# A nanobody against an iron-molybdenum cofactor biosynthesis protein, step by step

The starting design was a 126-residue nanobody, modelled against a dinitrogenase iron-molybdenum cofactor biosynthesis domain-containing protein from Nautiliaceae. It sat across an acidic helix near the target's C-terminus and the strands beside it.

Target: MKIVITSNGEFIGSKFCPHFEECKYLIVYDTKTKLYGARKSPSFNTKNILTLTKFLKQIYIKNIITGKKINDKFFKVFIPTKKDITVEEAIIDFLESYNF

Starting design: QVQLVESGGGLVQPGGSLRLSCVASGFTLSESTIAAMGWFRQAPGKEREGLSRIGLRRGGRTSYSDSVKGRFTISRDNAKNTVYLQMNSLKPEDTAVYYCARLDHFKSPGNPYNYWGQGTQVTVSS

The predicted pose of the binder on its target:
């Protein structure tokens, strides 16, 4: 499955950004291939949550790692236990919470 | 080169216990914070089944399949570079070759992201 992690930078070593619609980058991680890519967040300039949720629905991303709940039942949100972490650490925290 | 060597298999009666060991070489468990270790098994004619997983970061979580939860316990000893599977209340259907694996969370170009041991036979029979 593909998941999106809100980030301050383009790499999994970048700081996790807990501010969903305000993040600069989206990291897309594929749990099957173990590969990731980055893109600029479409909501970074406007800070409009609907811009970001509409985009994620268009690309069928249901699983999000960010710092707050999203009031939209389409999404499953994982909030990391610590905020001062890298995107890599946030992904590992998510994967370790996931059962077989 | 990563190597994983399982041991501790054998013949045991139903209801018995075994502890499997997986000794790692070519990497250090405590320094592999972006990976996990897992135990898998394969019975003849069946697909390989995941049993348990332990994250290698500090405070890394454990998880279990429903088929073994409550009976099996995964653990590690960083000083011995070893992962264990304590198997209790063994049943004939637990008969299989048991494998330990290193499960990388991020693919590197040209490298496999899963590394496997050769396996150890466990046979549960009266």
């Amino acid at each position: 499955m593909k998941i999106v992690i809100t980030s301050n930078g383009e790499f999994i070593g970048s700081k996790f950004c807990p501010h969903f619609e305000e993040c600069k980058y989206l990291i897309v991680y594929d749990t099957k291939t173990k590969l990731y890519g980055a893109r600029k967040s479409p909501s970074f300039n406007t800070k409009n949550i609907l811009t970001l949720t509409k985009f994620l629905k268009q690309i069928y991303i249901k699983n999000i790692i960010t710092g707050k709940k999203i009031n939209d039942k389409f999404f499953k949100v994982f909030i990391p236990t610590k905020k001062d972490i890298t995107v890599e650490e946030a992904i590992i925290d998510f994967l370790e919470s996931y059962n077989f | 080169q990563v190597q994983l060597v399982e041991s501790g298999g054998g013949l045991v009666q139903p209801g018995g216990s075994l502890r499997l060991s997986c000794v790692a070489s070519g990497f250090t468990l405590s320094e592999s914070t972006i990976a996990a270790m897992g135990w898998f098994r394969q019975a003849p004619g069946k697909e390989r089944e995941g049993l348990s997983r332990i994250g290698l970061r500090r405070g890394g979580r454990t998880s279990y399949s429903d088929s073994v939860k409550g009976r099996f316990t995964i653990s590690r000893d960083n000083a011995k570079n070893t992962v264990y599977l304590q198997m209790n209340s063994l049943k004939p259907e637990d008969t299989a070759v048991y494998y330990c694996a290193r499960l990388d969370h991020f693919k590197s170009p040209g490298n496999p992201y899963n590394y496997w041991g050769q396996g150890t036979q466990v046979t549960v029979s009266s």

Numbering runs sequentially along each chain, without an antibody scheme. The binder's CDR2 faced the helix, where R57 and R61 met the target's D93 and E96, while R53 reached the target's tail at Y98 and F100. In CDR3, H105 and F106 lay against hydrophobic side chains, and K107 ran alongside the target strand carrying K34.

All structures and outcomes here come from a structure prediction model, and real binding may differ.

## Step 1: R57->K

The binder's R57, which rested on the target's I92 and formed salt bridges with D93 and E96, became lysine. The variant ranked lower, and the model could not place it reliably. Positive charge alone was apparently insufficient, perhaps because arginine's broad guanidinium group spans neighbouring carboxylates better.

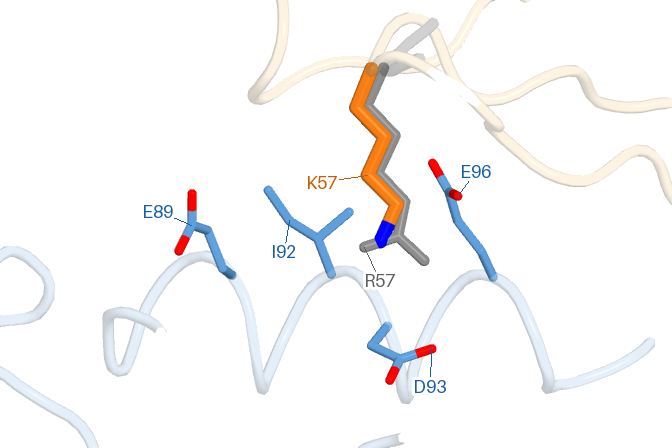
R57->K near the target's E89, I92, D93 and E96, with the old side chain gray, the new one orange and target residues blue. Each close-up shows one of several predicted models, with close polar atoms joined by dashes; the discussion ignores those that don't recur across predictions.

## Step 2: R57->S

The same salt-bridging arginine was next changed to serine. This was a predicted loss, with no dependable binding pose. Short and neutral, serine probably could not engage the acidic helix.

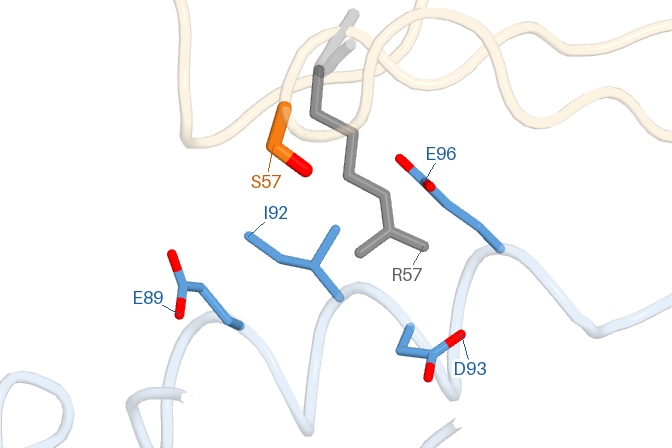
R57->S with the target's E89, I92, D93 and E96.

## Step 3: T33->I

In CDR1, T33 only grazed the target's I92. Replacing it with isoleucine left the ranking essentially unchanged, so threonine stayed. Isoleucine made the same marginal contact, suggesting that its extra hydrophobic surface had little to meet.

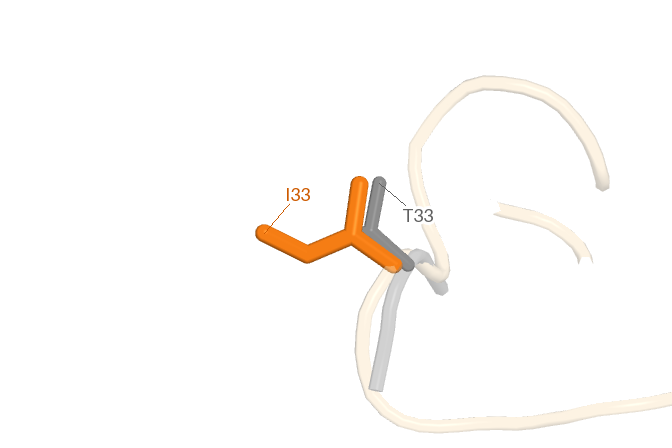
T33->I, with no target residue near enough to draw.

## Step 4: L56->N

L56 in CDR2, which lightly brushed the target's E96, became asparagine. The design was predicted to bind worse, and its placement was uncertain. So faint a contact does not explain the loss, though leucine may help shape the loop.

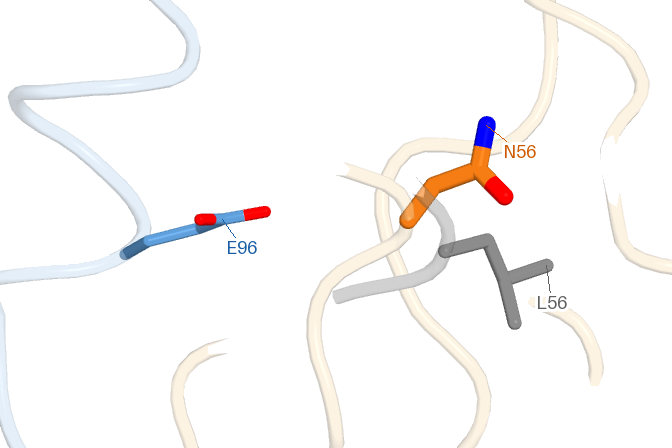
L56->N laid onto the earlier design's pose, beside the target's E96.

## Step 5: H105->Y

Tyrosine replaced H105 in CDR3, which lay against the target's I92 and L95 and hydrogen-bonded through its backbone to Y29. The variant ranked higher and became the best design so far.

Y105 kept those contacts and also reached the target's E96, adding packing and a hydrogen bond. The binder's D104 gained a backbone hydrogen bond to target K34, while R57 stopped packing against target E96. Tyrosine's longer, hydroxyl-tipped side chain probably suited a hydrophobic patch with an acidic edge.

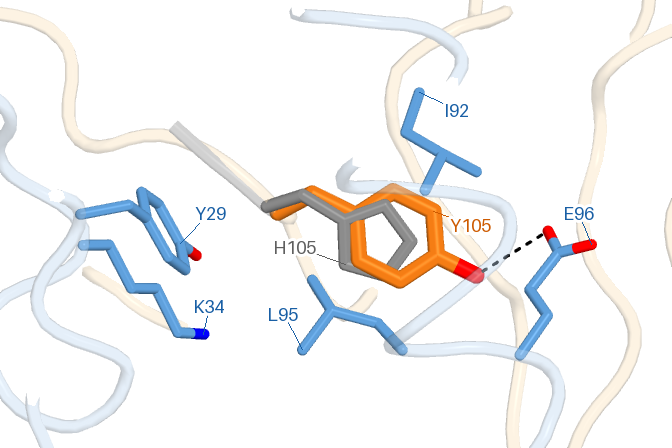
H105->Y among the target's Y29, K34, I92, L95 and E96.

## Step 6: D104->Y

The binder's D104, its backbone now bonded to target K34, was exchanged for tyrosine. By the model, this made binding less likely. Y104 hardly reached K34, although the binder's R61 gained packing against target S97. The bulky ring may have disturbed how CDR3 lay.

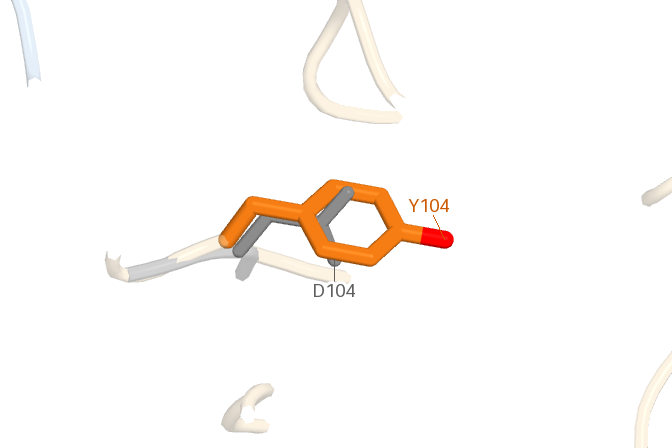
D104->Y, with no target residue within drawing distance.

## Step 7: E31->G, K107->P and N114->D

In CDR1, E31 had no consistent target contact and became glycine. In CDR3, proline replaced K107, which lay along the target's K34 and L35 and shared a backbone hydrogen bond with K34. Aspartate replaced N114, which only skimmed that lysine. Together they gave a predicted loss.

D114 formed a salt bridge with target K34, but P107 lost the backbone bond and the L35 contact. The binder's Y105 also let go of target E96, which R57 packed against again. Proline, lacking a backbone NH, was a plausible cause, though it was not tested alone.

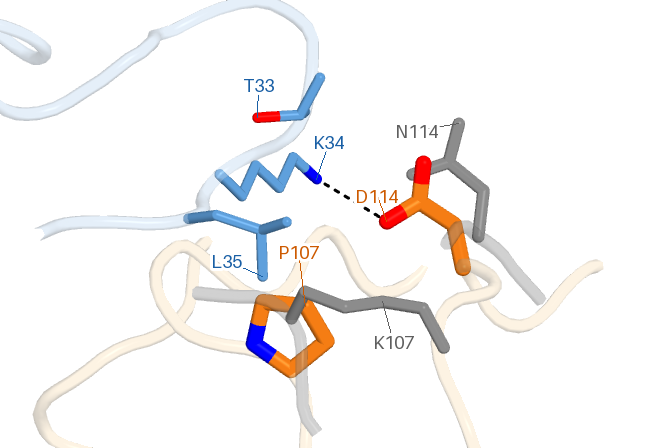
K107->P and N114->D beside the target's T33, K34 and L35.

## Step 8: I34->S, K107->I and N114->D

The binder's I34, a CDR1 residue resting on the target's E88 and I92, became serine. The strand-pairing K107 became isoleucine, and N114, at the fringe of target K34, again became aspartate. This combination was predicted to bind better, and all three substitutions were carried forward.

S34 hydrogen-bonded to target E88, I107 preserved the backbone bond and packing along the strand, and D114 made its salt bridge to target K34. Adding polar contacts while keeping the strand paired probably helped, but no single substitution could take the credit.

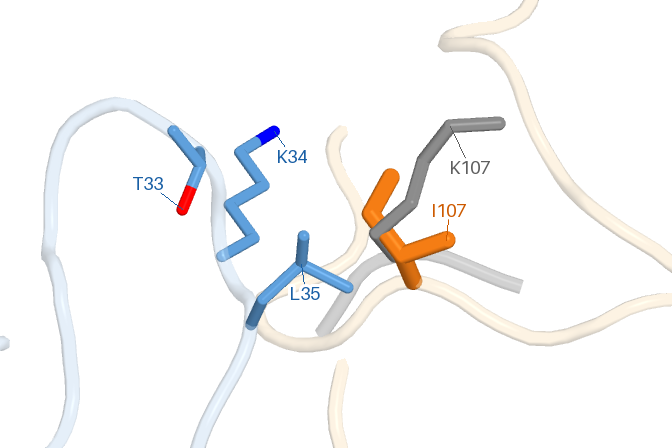
K107->I beside the target's T33, K34 and L35.

## Step 9: F106->P

F106 in CDR3 was nestled among the target's I12, Y29, E88, I91 and I92. With proline in its place, the design ranked far lower and had no reliable pose. Proline likely left this mostly hydrophobic site unfilled, and may also have constrained the loop.

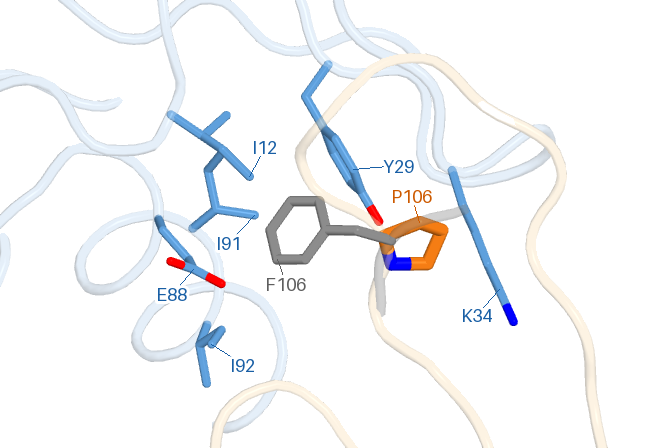
F106->P laid onto the earlier design's pose, among the target's I12, Y29, E88, I91 and I92.

## Step 10: I107->R

The binder's I107, bonded backbone to backbone with target K34 and touching K34 and L35, was changed to arginine. The result was a predicted gain, making this the best design so far.

R107 kept the same contacts while bringing a positive charge close to target K34. That would ordinarily be unfavourable, so the contacts do not explain the gain.

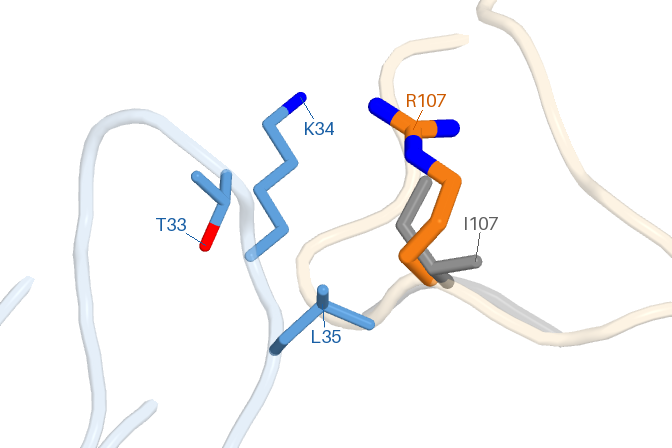
I107->R alongside the target's T33, K34 and L35.

## Step 11: S34->L, R57->F and L103->K

Leucine replaced the binder's S34, which hydrogen-bonded to target E88. Phenylalanine replaced R57, which bridged target D93 and E96, and lysine replaced L103 in CDR3, which scarcely met target K34. The model rated this variant far less likely to bind and could not settle on a pose. Removing polar partners from the acidic helix was a likely cause, though the effects could not be separated.

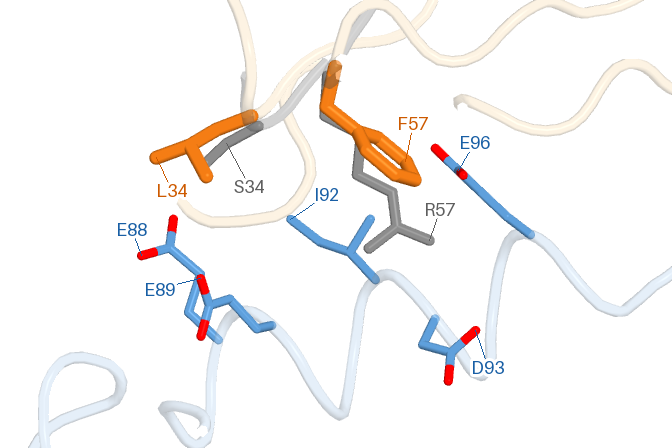
R57->F and S34->L laid onto the earlier design's pose, near the target's E88, E89, I92, D93 and E96.

## Step 12: G55->N, D104->Y and Y105->L

G55 in CDR2, just within reach of target E96, became asparagine. D104, with its backbone bond to target K34, became tyrosine, and Y105, which contacted target Y29, I92, L95 and E96, became leucine. A large predicted loss followed, leaving no trustworthy pose. D104->Y had already ranked lower alone, and leucine lacks tyrosine's hydroxyl, so several changes may have contributed.

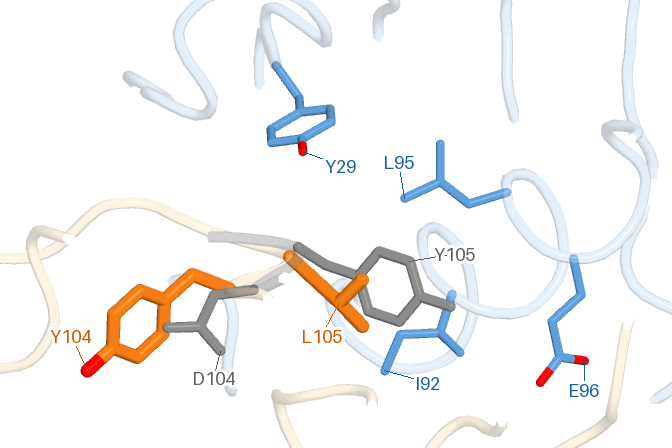
Y105->L and D104->Y with the target's Y29, I92, L95 and E96.

## Step 13: D104->W

Tryptophan was tried at the binder's D104, whose link to target K34 ran through its backbone. The design was predicted to bind much worse.

That hydrogen bond survived, but the framework residue F40 lost its packing against target F100, and R107's charge no longer sat close to target K34. The large ring may have shifted the binder's seating.

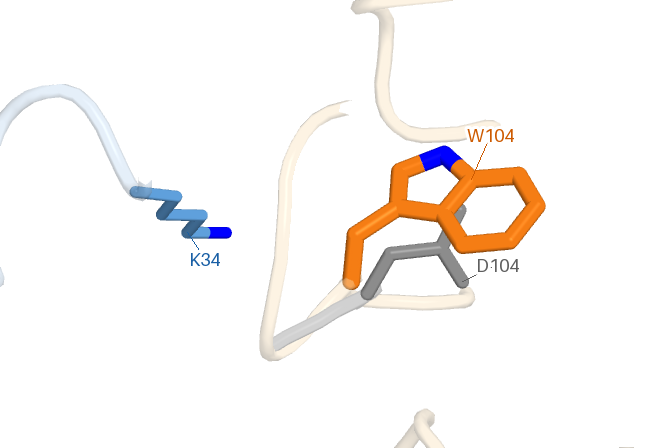
D104->W next to the target's K34.

## Step 14: Y105->I

The binder's Y105, which spanned target Y29, I92, L95 and E96, became isoleucine. This ranked far below the best design so far.

I105 retained only the L95 contact, and its backbone bonded to target K34 instead of Y29. The binder's R53, R57 and R61 picked up contacts on the helix, while S34, F40 and D104 lost theirs with target E88, F100 and K34, respectively. The shorter, branched side chain apparently let the interface rearrange.

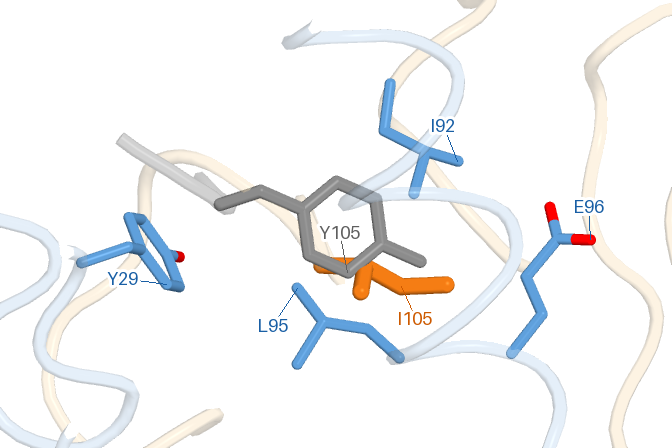
Y105->I among the target's Y29, I92, L95 and E96.

## Step 15: D104->Y

Tyrosine again replaced the binder's D104, still bonded to target K34 in the updated design. It gave a predicted loss. This time the backbone bond held, but the binder's R57 lost its salt bridge to target D93. Breaking the K34 bond therefore could not explain every result here, and aspartate's small size or negative charge may have mattered more.

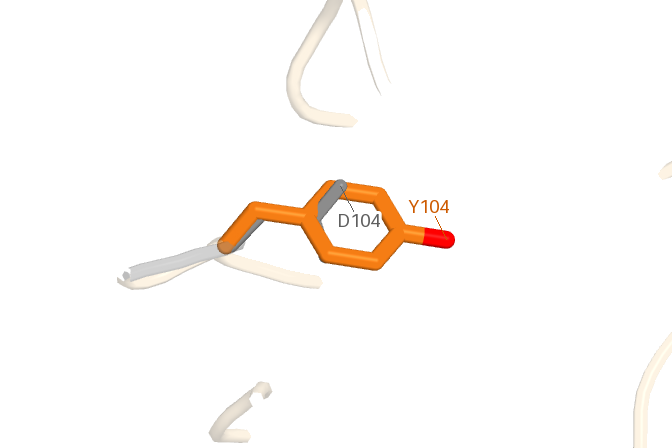
D104->Y, with no target residue close enough to show.

## Step 16: R57->F, R107->V and Y113->F

The binder's R57, paired with target D93 and E96, became phenylalanine. R107, lying along target K34 and L35, became valine, and Y113 in CDR3, by now without a stable target contact, became phenylalanine. Binding was much less likely, by the model.

F57 rested on target E89 and I92 without salt bridges, V107 kept the strand contacts, and F113 stayed uninvolved. The binder's F106 lost target I92, and R58 came near the similarly charged target K82. The lost salt bridges were the leading suspect, given the earlier single substitutions of R57.

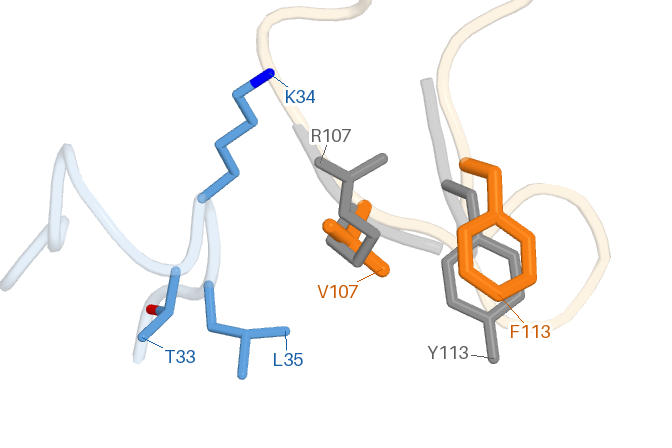
R107->V and Y113->F with the target's T33, K34 and L35.

## Step 17: F106->V

Valine replaced the binder's F106, whose ring touched target I12, Y29, E88, I91 and I92. The predicted loss was large. V106 reached only the target's I12 and Y36, losing the helix entirely. Hydrophobic character seemed insufficient without phenylalanine's size and shape.

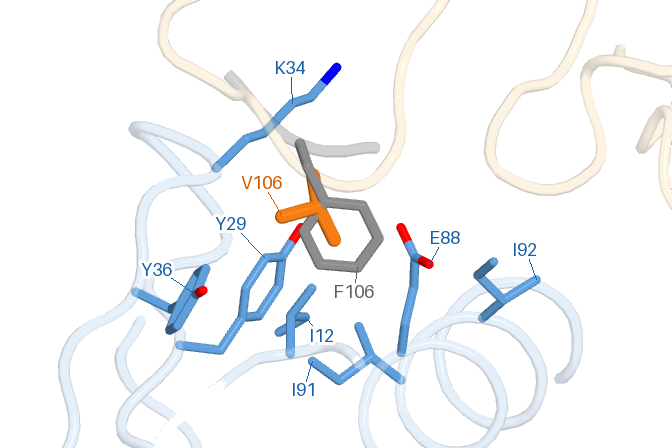
F106->V among the target's I12, Y29, Y36, E88, I91 and I92.

## The final design

The best design overall came from step 10 and carried I34->S, H105->Y, K107->R and N114->D. It ranked far higher than the start, with a confidently predicted interface.

Final design: QVQLVESGGGLVQPGGSLRLSCVASGFTLSESTSAAMGWFRQAPGKEREGLSRIGLRRGGRTSYSDSVKGRFTISRDNAKNTVYLQMNSLKPEDTAVYYCARLDYFRSPGNPYDYWGQGTQVTVSS

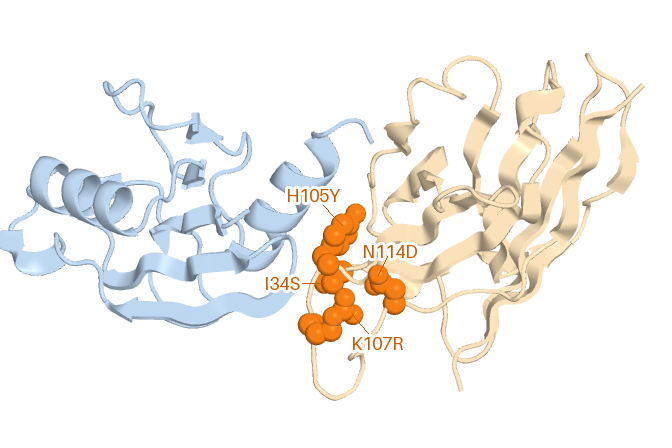
The final complex, with the target pale blue, the binder pale orange and side chains that differ from the start as orange spheres.

## What this target wants from a binder

The predictions favour an aromatic pair in CDR3: F106 to fill the site around target I12, Y29, I91 and I92, and Y105 to cover target I92 and L95 while hydrogen-bonding to E96. They also favour arginine at binder position 57, facing target D93 and E96, where even lysine fell short. The binder's R53 and R61 made supporting contacts but were never varied.

Along target K34, the model prefers a residue at binder position 107 that preserves backbone pairing, with arginine ranking above isoleucine. The binder's S34 and D114 offer polar partners to target E88 and K34, though their benefit was seen only in combination.

The predictions argue against smaller aliphatic residues at binder positions 105 and 106, bulky aromatics in place of D104, asparagine in place of L56 and, more tentatively, proline at 107.